The target is a GIY-YIG nuclease family protein from Bradyrhizobium: MIDLADYTKPIRDALRNGGFACVYAVASADKTRVGYSQDLPSTITRLQASSPSELSLEGALWVPDRGIATNISKAVHCDLMPNRTSGGWFNLPAPSAAQAIEIAAFRIYPSAAMVWHNELMQQCRWRAIG

The starting design is a minibinder of 69 residues: SEYDDENEPDTPARRARLRRYARKRDWYRAAVRARLAALGKTVETATPEDLKQIFFQVVIALFANYNAQ

Backbone model:
Amino acid sequence: MIDLADYTKPIRDALRNGGFACVYAVASADKTRVGYSQDLPSTITRLQASSPSELSLEGALWVPDRGIATNISKAVHCDLMPNRTSGGWFNLPAPSAAQAIEIAAFRIYPSAAMVWHNELMQQCRWRAIG
Amino acid sequence: SEYDDENEPDTPARRARLRRYARKRDWYRAAVRARLAALGKTVETATPEDLKQIFFQVVIALFANYNAQ
Repeated sequence: MIDLADYTKPIRDALRNGGFACVYAVASADKTRVGYSQDLPSTITRLQASSPSELSLEGALWVPDRGIATNISKAVHCDLMPNRTSGGWFNLPAPSAAQAIEIAAFRIYPSAAMVWHNELMQQCRWRAIG
Repeated sequence: SEYDDENEPDTPARRARLRRYARKRDWYRAAVRARLAALGKTVETATPEDLKQIFFQVVIALFANYNAQ
């Protein structure tokens, strides 16, 4: 579970300026969306505007560039195809989608840097203070 | 899957965006190589933990530059 309040403007700008991207899992009632984003708050705002249910951000796996994120996202979509309902939405629990993200990421890029959002935010905040 | 930049019409705006992505990727890869070299390592000898710590270091450096303004 992610709280975007910790995703402050300086951290958001640093991630965008550095070209980092994430693969996310977002819950809407009984469905979960898997996609990629270079600007997670903007993506969540856009998804919320088109969703009648309140979205819950289960997780986001940050990687060094867009290409890695898109490849992981595509692999997850292939892995979860039997559960697909429409577009990037799947009929499975959000924690299961986050697990699928991690499995696909390690399968495709076992040596790439990958960091879950809450760990990244904790590290950025502490190191910026200290 | 979700809308993909590779499926967009080939426009000047799309080409410019993809060039920006490539420049940022190349910059990051160079930053990784430089930080590994400071540890006496190469991409071939780096561990996953090395790469994770360098990821944090690069993000923090970009964040520190923003805060210094």

The site centres on a hydrophobic patch of the target that includes Leu15, Phe20, Trp62, Val115 and Leu120, bordered by charged residues such as Asp65, Arg66, Glu119 and Arg127. The binder lays its second helix across this patch. Its first helix runs past target Gly19 and Asp65, and its acidic N-terminal loop reaches toward target Tyr24 and nearby basic residues.

Every structure and outcome here comes from computation, and no affinity has been measured. Each design is made from, and compared with, the best one so far, called the incumbent.

The first design carries Phe63Ile, in the second helix, and its predicted affinity is much higher. The phenylalanine rests against target Pro10 and Ile11. Isoleucine keeps both contacts and adds target Cys124, which suggests that a compact, branched side chain fits between these target helices better than a flat ring. This design becomes the incumbent.

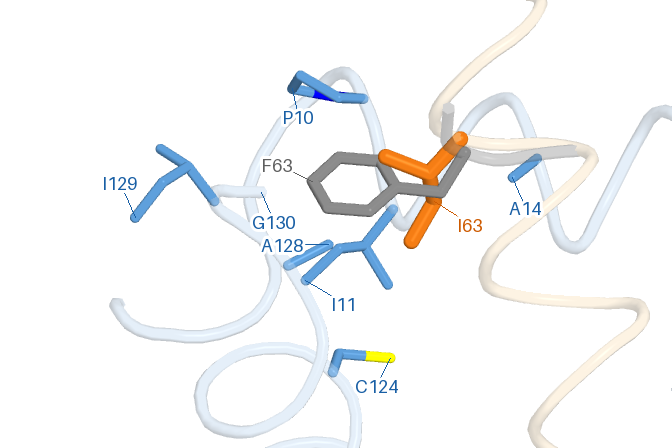
Phe63Ile beside target Pro10, Ile11 and Cys124, with the old side chain in gray, the new one in orange and target residues in blue. Each close-up shows one of several predicted models, with close polar atoms joined by dashes; the description keeps to bonds found in a majority of the models.

Asp4Gln in the loop and Leu62Thr in the second helix together score far below the incumbent. Binder position 4 only grazes target Tyr36 with either residue. At position 62, leucine lies against target Ala14, whereas threonine meets target Phe20, and the first helix loses hydrogen bonds to target Gln38 and the Arg16 backbone. A smaller, more polar residue beside the hydrophobic patch is the likelier cause, though the pair does not separate the two mutations.

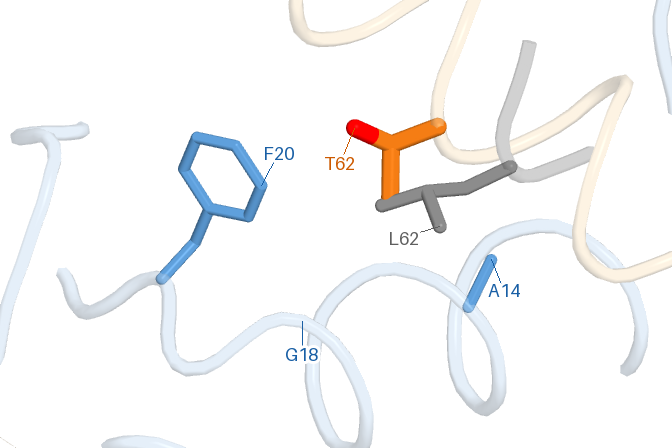
Leu62Thr with target Ala14, Gly18 and Phe20.

Tyr3Phe, which removes a hydroxyl from the loop, is predicted to be harmless. Tyrosine leans on target Tyr36, while the phenylalanine version makes a backbone hydrogen bond to that residue. The hydroxyl seems dispensable, but removing it brings no gain, so the incumbent stays.

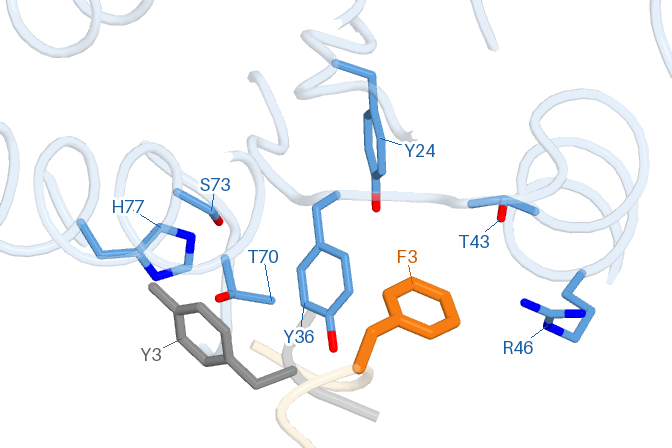
Tyr3Phe with target Tyr36 and the surrounding Tyr24, Thr43 and Arg46.

The next design combines Phe56Ile and Ala64Asp, both in the second helix, and comes out ahead in the prediction. Binder Phe56 spreads over target Val115, Glu119, Leu120, Gln123 and Arg127, and of these isoleucine keeps only Gln123. At position 64, alanine has no lasting contact, but aspartate forms a salt bridge with target Arg127. Binder Ile63 now touches that arginine too, and binder Asn67 hydrogen bonds to its backbone. The firmer hold there may outweigh the lost ring contacts, although neither mutation can be credited alone. Both join Phe63Ile in the incumbent.

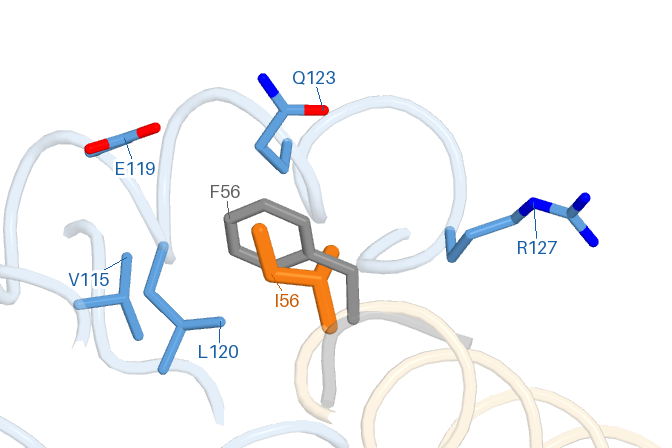
Phe56Ile facing target Val115, Glu119, Leu120, Gln123 and Arg127.

Phe55Val, in the same helix, is predicted to weaken binding greatly. The phenylalanine sits among target Phe20, Trp62, Val63, Pro64, Ala113 and Val115. Valine still reaches Phe20, Ala113 and Val115 but loses the stretch from Trp62 to Pro64. Both side chains are hydrophobic, so the problem is probably size: this pocket appears to need the length and broad face of the ring.

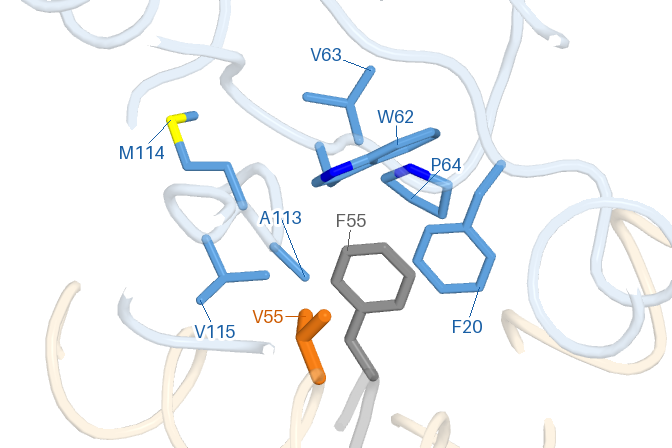
Phe55Val among target Phe20, Trp62, Val63, Pro64, Ala113 and Val115.

With Tyr21Arg in the first helix, predicted affinity is about the same. Tyrosine hydrogen bonds to target Gln38 and lies along target Arg66. Arginine keeps the Arg66 contact, gives up the hydrogen bond and brings two positive charges close together. That looks unfavorable, and the contacts do not explain why no cost appears. The incumbent keeps its tyrosine.

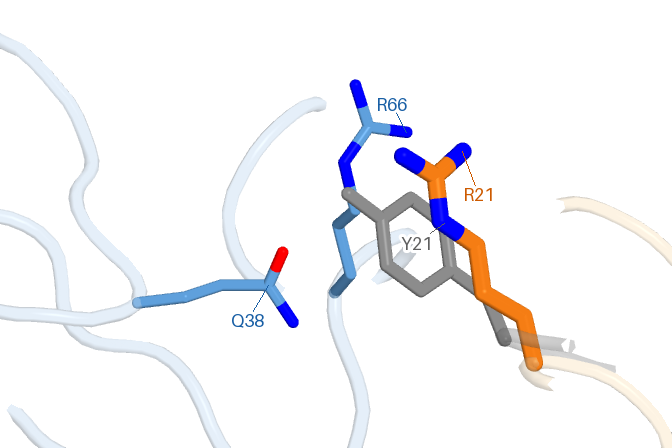
Tyr21Arg next to target Gln38 and Arg66.

One turn along the helix, Arg25Lys comes out behind in the prediction. Arginine sits against target Asp65, which lysine hardly reaches, and neighboring binder Lys24 loses its contact with target Gly19. Since the charge is unchanged, arginine's longer reach and flat guanidinium group may be what suit this spot.

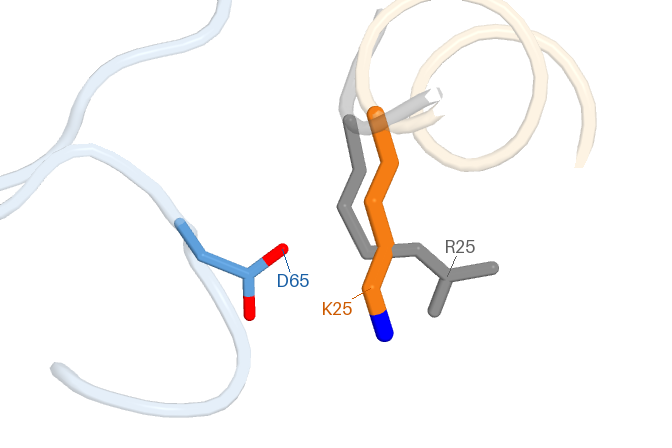
Arg25Lys opposite target Asp65.

Val59Ser, in the middle of the second helix, gives a much lower predicted affinity. Valine nestles against target Leu15, Phe20 and Leu120, while serine only brushes them. Binder Leu62 and Ile63 also lose contacts, with target Ala14 and Pro10 respectively. Serine probably leaves a gap in the packing, and a hydroxyl in such greasy surroundings gives up water with little in return.

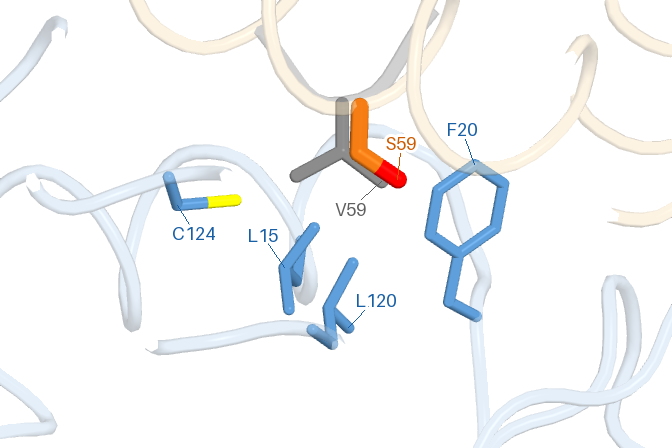
Val59Ser surrounded by target Leu15, Phe20, Leu120 and Cys124.

Tyr28Gln and Leu62Asn, one in each helix, are together predicted to be harmful. Binder Tyr28 covers target Phe20 and Pro64, and binder Leu62 covers target Ala14 and Phe20. Both new amides still touch Phe20, and they add hydrogen bonds to the target backbone, glutamine at Gly18 and Pro64 and asparagine at Ala14. Meanwhile, binder Glu2 loses its links to target Tyr24 and Arg46. New hydrogen bonds often just replace bonds to water, and here they may not repay the lost nonpolar surface. How the cost divides between the mutations is unknown.

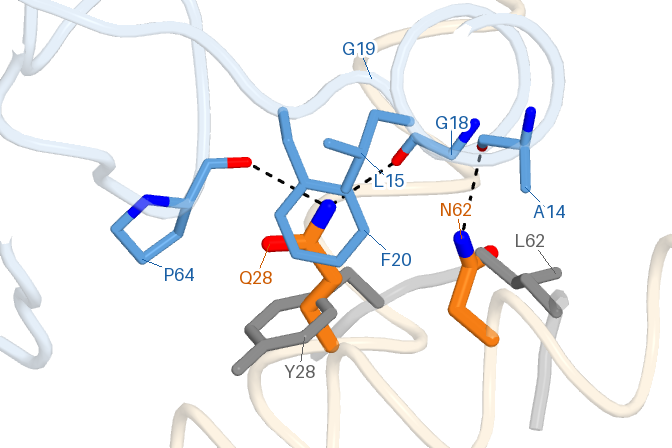
Tyr28Gln and Leu62Asn with target Ala14, Gly18, Phe20 and Pro64.

In the loop, Glu2Asp with Tyr3His scores level with the incumbent. Glutamate hydrogen bonds to target Tyr24, touches Tyr36 and forms a salt bridge with Arg46. The shorter aspartate trades the two tyrosines for an added salt bridge with target Arg33. Histidine makes a backbone hydrogen bond to target Tyr36, which binder Tyr3 only skims in the incumbent. One set of polar contacts seems about as good as the other, and neither mutation is kept.

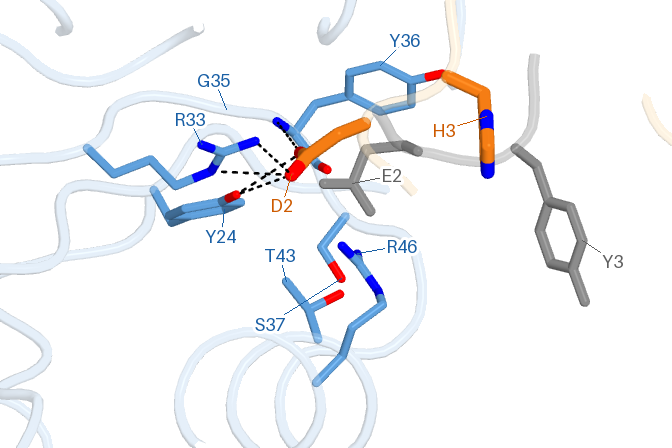
Glu2Asp and Tyr3His near target Tyr24, Arg33, Tyr36 and Arg46.

Pairing Glu2Trp with Arg25Tyr puts the design far behind in the prediction. Tryptophan loses all of the glutamate's interactions and finds no stable partner. Tyrosine at position 25 touches target Pro64 as well as Asp65, but offers the aspartate no positive charge, and binder Lys24 loses its hold on target Arg16 and Gly19. Each mutation removes a charge that complements the target, so either or both could be responsible.

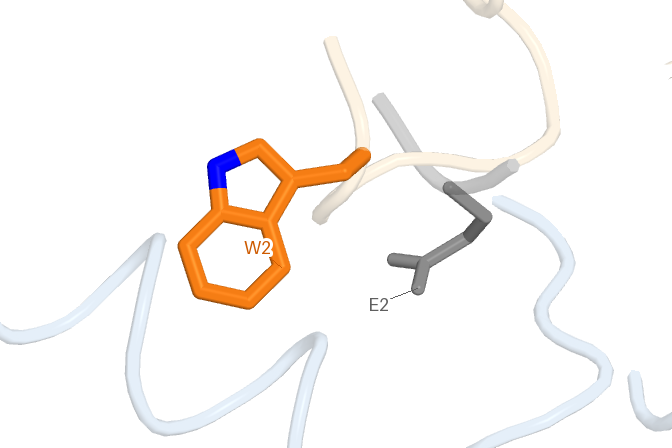
Glu2Trp, with the old binder laid onto the new pose and no target residue close enough to draw.

Tyr21Arg returns alongside Ile60Leu, and predicted affinity is essentially unchanged. Binder Arg21 again gives up target Gln38 and lies near the positive charge of target Arg66. In the second helix, leucine keeps isoleucine's contact with target Arg127 and adds Cys124. As Tyr21Arg is neutral alone, there is little sign of one mutation masking the other. The incumbent stands.

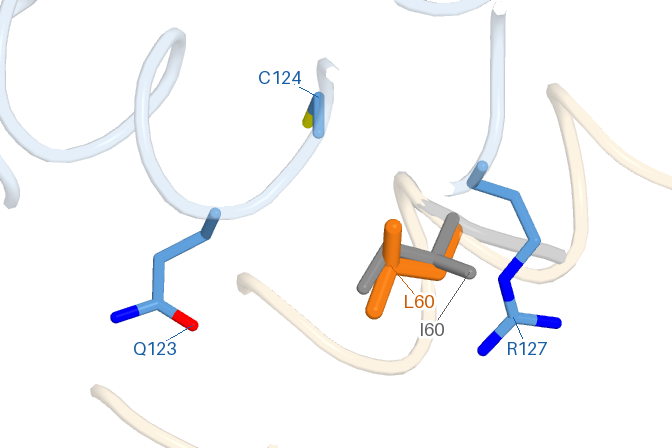
Ile60Leu with target Gln123, Cys124 and Arg127.

The loop mutation Glu6Ser is predicted to be harmless. In the incumbent, the glutamate makes only glancing contact with target Lys74, and serine has no consistent contact at all. There appears to be little to lose here, and the mutation is not carried forward.

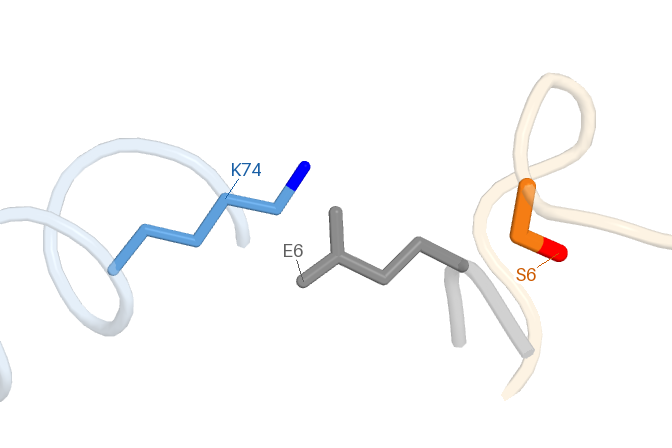
Glu6Ser and target Lys74.

On its own, Ile60Leu scores about the same as the incumbent. Leucine again touches target Cys124 in addition to the Arg127 that isoleucine meets. The two isomers seem interchangeable here despite the extra contact, and isoleucine stays.

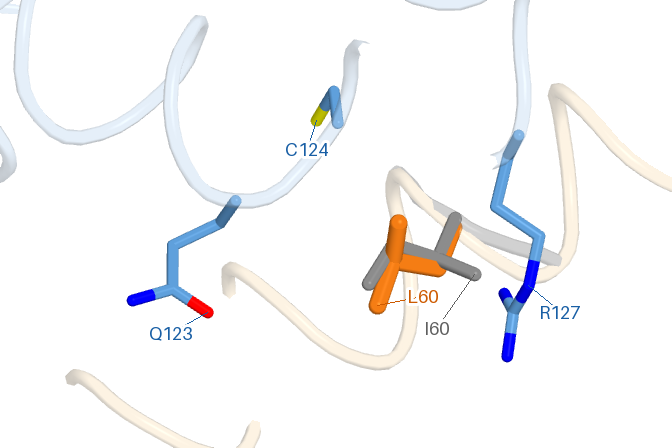
Ile60Leu facing target Gln123, Cys124 and Arg127.

Tyr3Ile is predicted neither to strengthen nor to weaken binding. Tyrosine sits at the edge of contact with target Tyr36, and isoleucine is just as marginal against target Tyr36 and Arg66. With phenylalanine and histidine also tolerated, this loop side chain probably contributes little. The incumbent is unchanged.

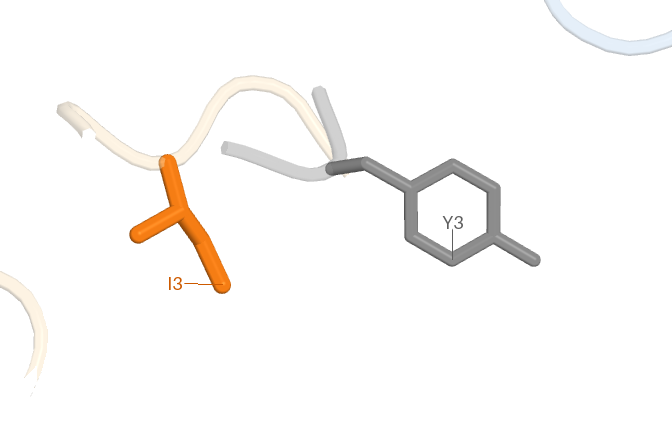
Tyr3Ile, with the old binder overlaid on the new pose and no target residue near enough to show.

For Tyr21Gln combined with Ile63Tyr, predicted affinity is lower. Glutamine preserves the hydrogen bond to target Gln38 and the contact with Arg66. Tyrosine at position 63 keeps target Pro10 and Ile11 but exchanges Cys124 and Arg127 for Ala128, and binder Asn67 loses its hydrogen bond to the target backbone. The mutations are not tested apart, but suspicion falls on position 63, where phenylalanine also scores below isoleucine.

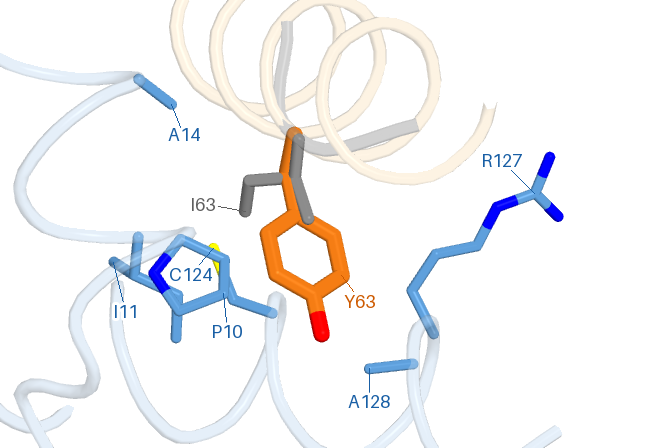
Ile63Tyr among target Pro10, Ile11, Cys124, Arg127 and Ala128.

Leu51Phe and Ile60Arg, both in the second helix, come out even with the incumbent in the prediction. Position 51 touches target Ala113 with either side chain. Arginine at position 60 keeps the contact with target Arg127 and hydrogen bonds to the side chain and backbone of target Gln123. Repulsion between the two arginines may offset those new bonds. Neither mutation is adopted.

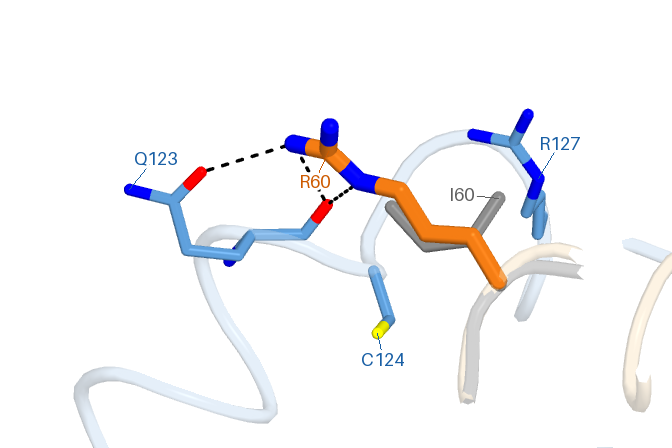
Ile60Arg beside target Gln123, Cys124 and Arg127.

The best design overall carries Phe56Ile, Phe63Ile and Ala64Asp. Its interface is modelled with confidence, and its predicted affinity is much higher than that of the start.

Its sequence is: SEYDDENEPDTPARRARLRRYARKRDWYRAAVRARLAALGKTVETATPEDLKQIFIQVVIALIDNYNAQ

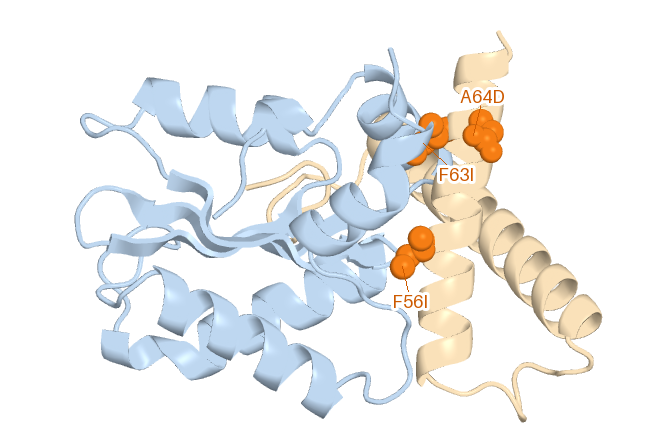
The whole final complex, with the target in pale blue, the binder in pale orange and the side chains changed by Phe56Ile, Phe63Ile and Ala64Asp as orange spheres.

Against this target, the predictions favor a second helix whose hydrophobic side chains match the shape of each spot. That means a large aromatic at binder position 55 to reach target Trp62 and Pro64, a small nonpolar residue such as valine at 59 against target Leu15 and Phe20, and a branched aliphatic at 63 between target Ile11 and Cys124. Tyrosine at 28 and leucine at 62 appear to suit the surface around target Phe20, though the evidence comes from paired mutations. Aspartate at 64, facing target Arg127, is favored in combination with isoleucine at 56.

At the rim, the predictions favor arginine at binder position 25 beside target Asp65 and, less certainly, an acidic residue at 2 near target Arg46. Binder positions 3, 6, 21, 51 and 60 tolerate the substitutions that score level here. The things to avoid are shrinking position 55, placing a ring at 63, and putting polar side chains against the hydrophobic patch, even when they make new hydrogen bonds.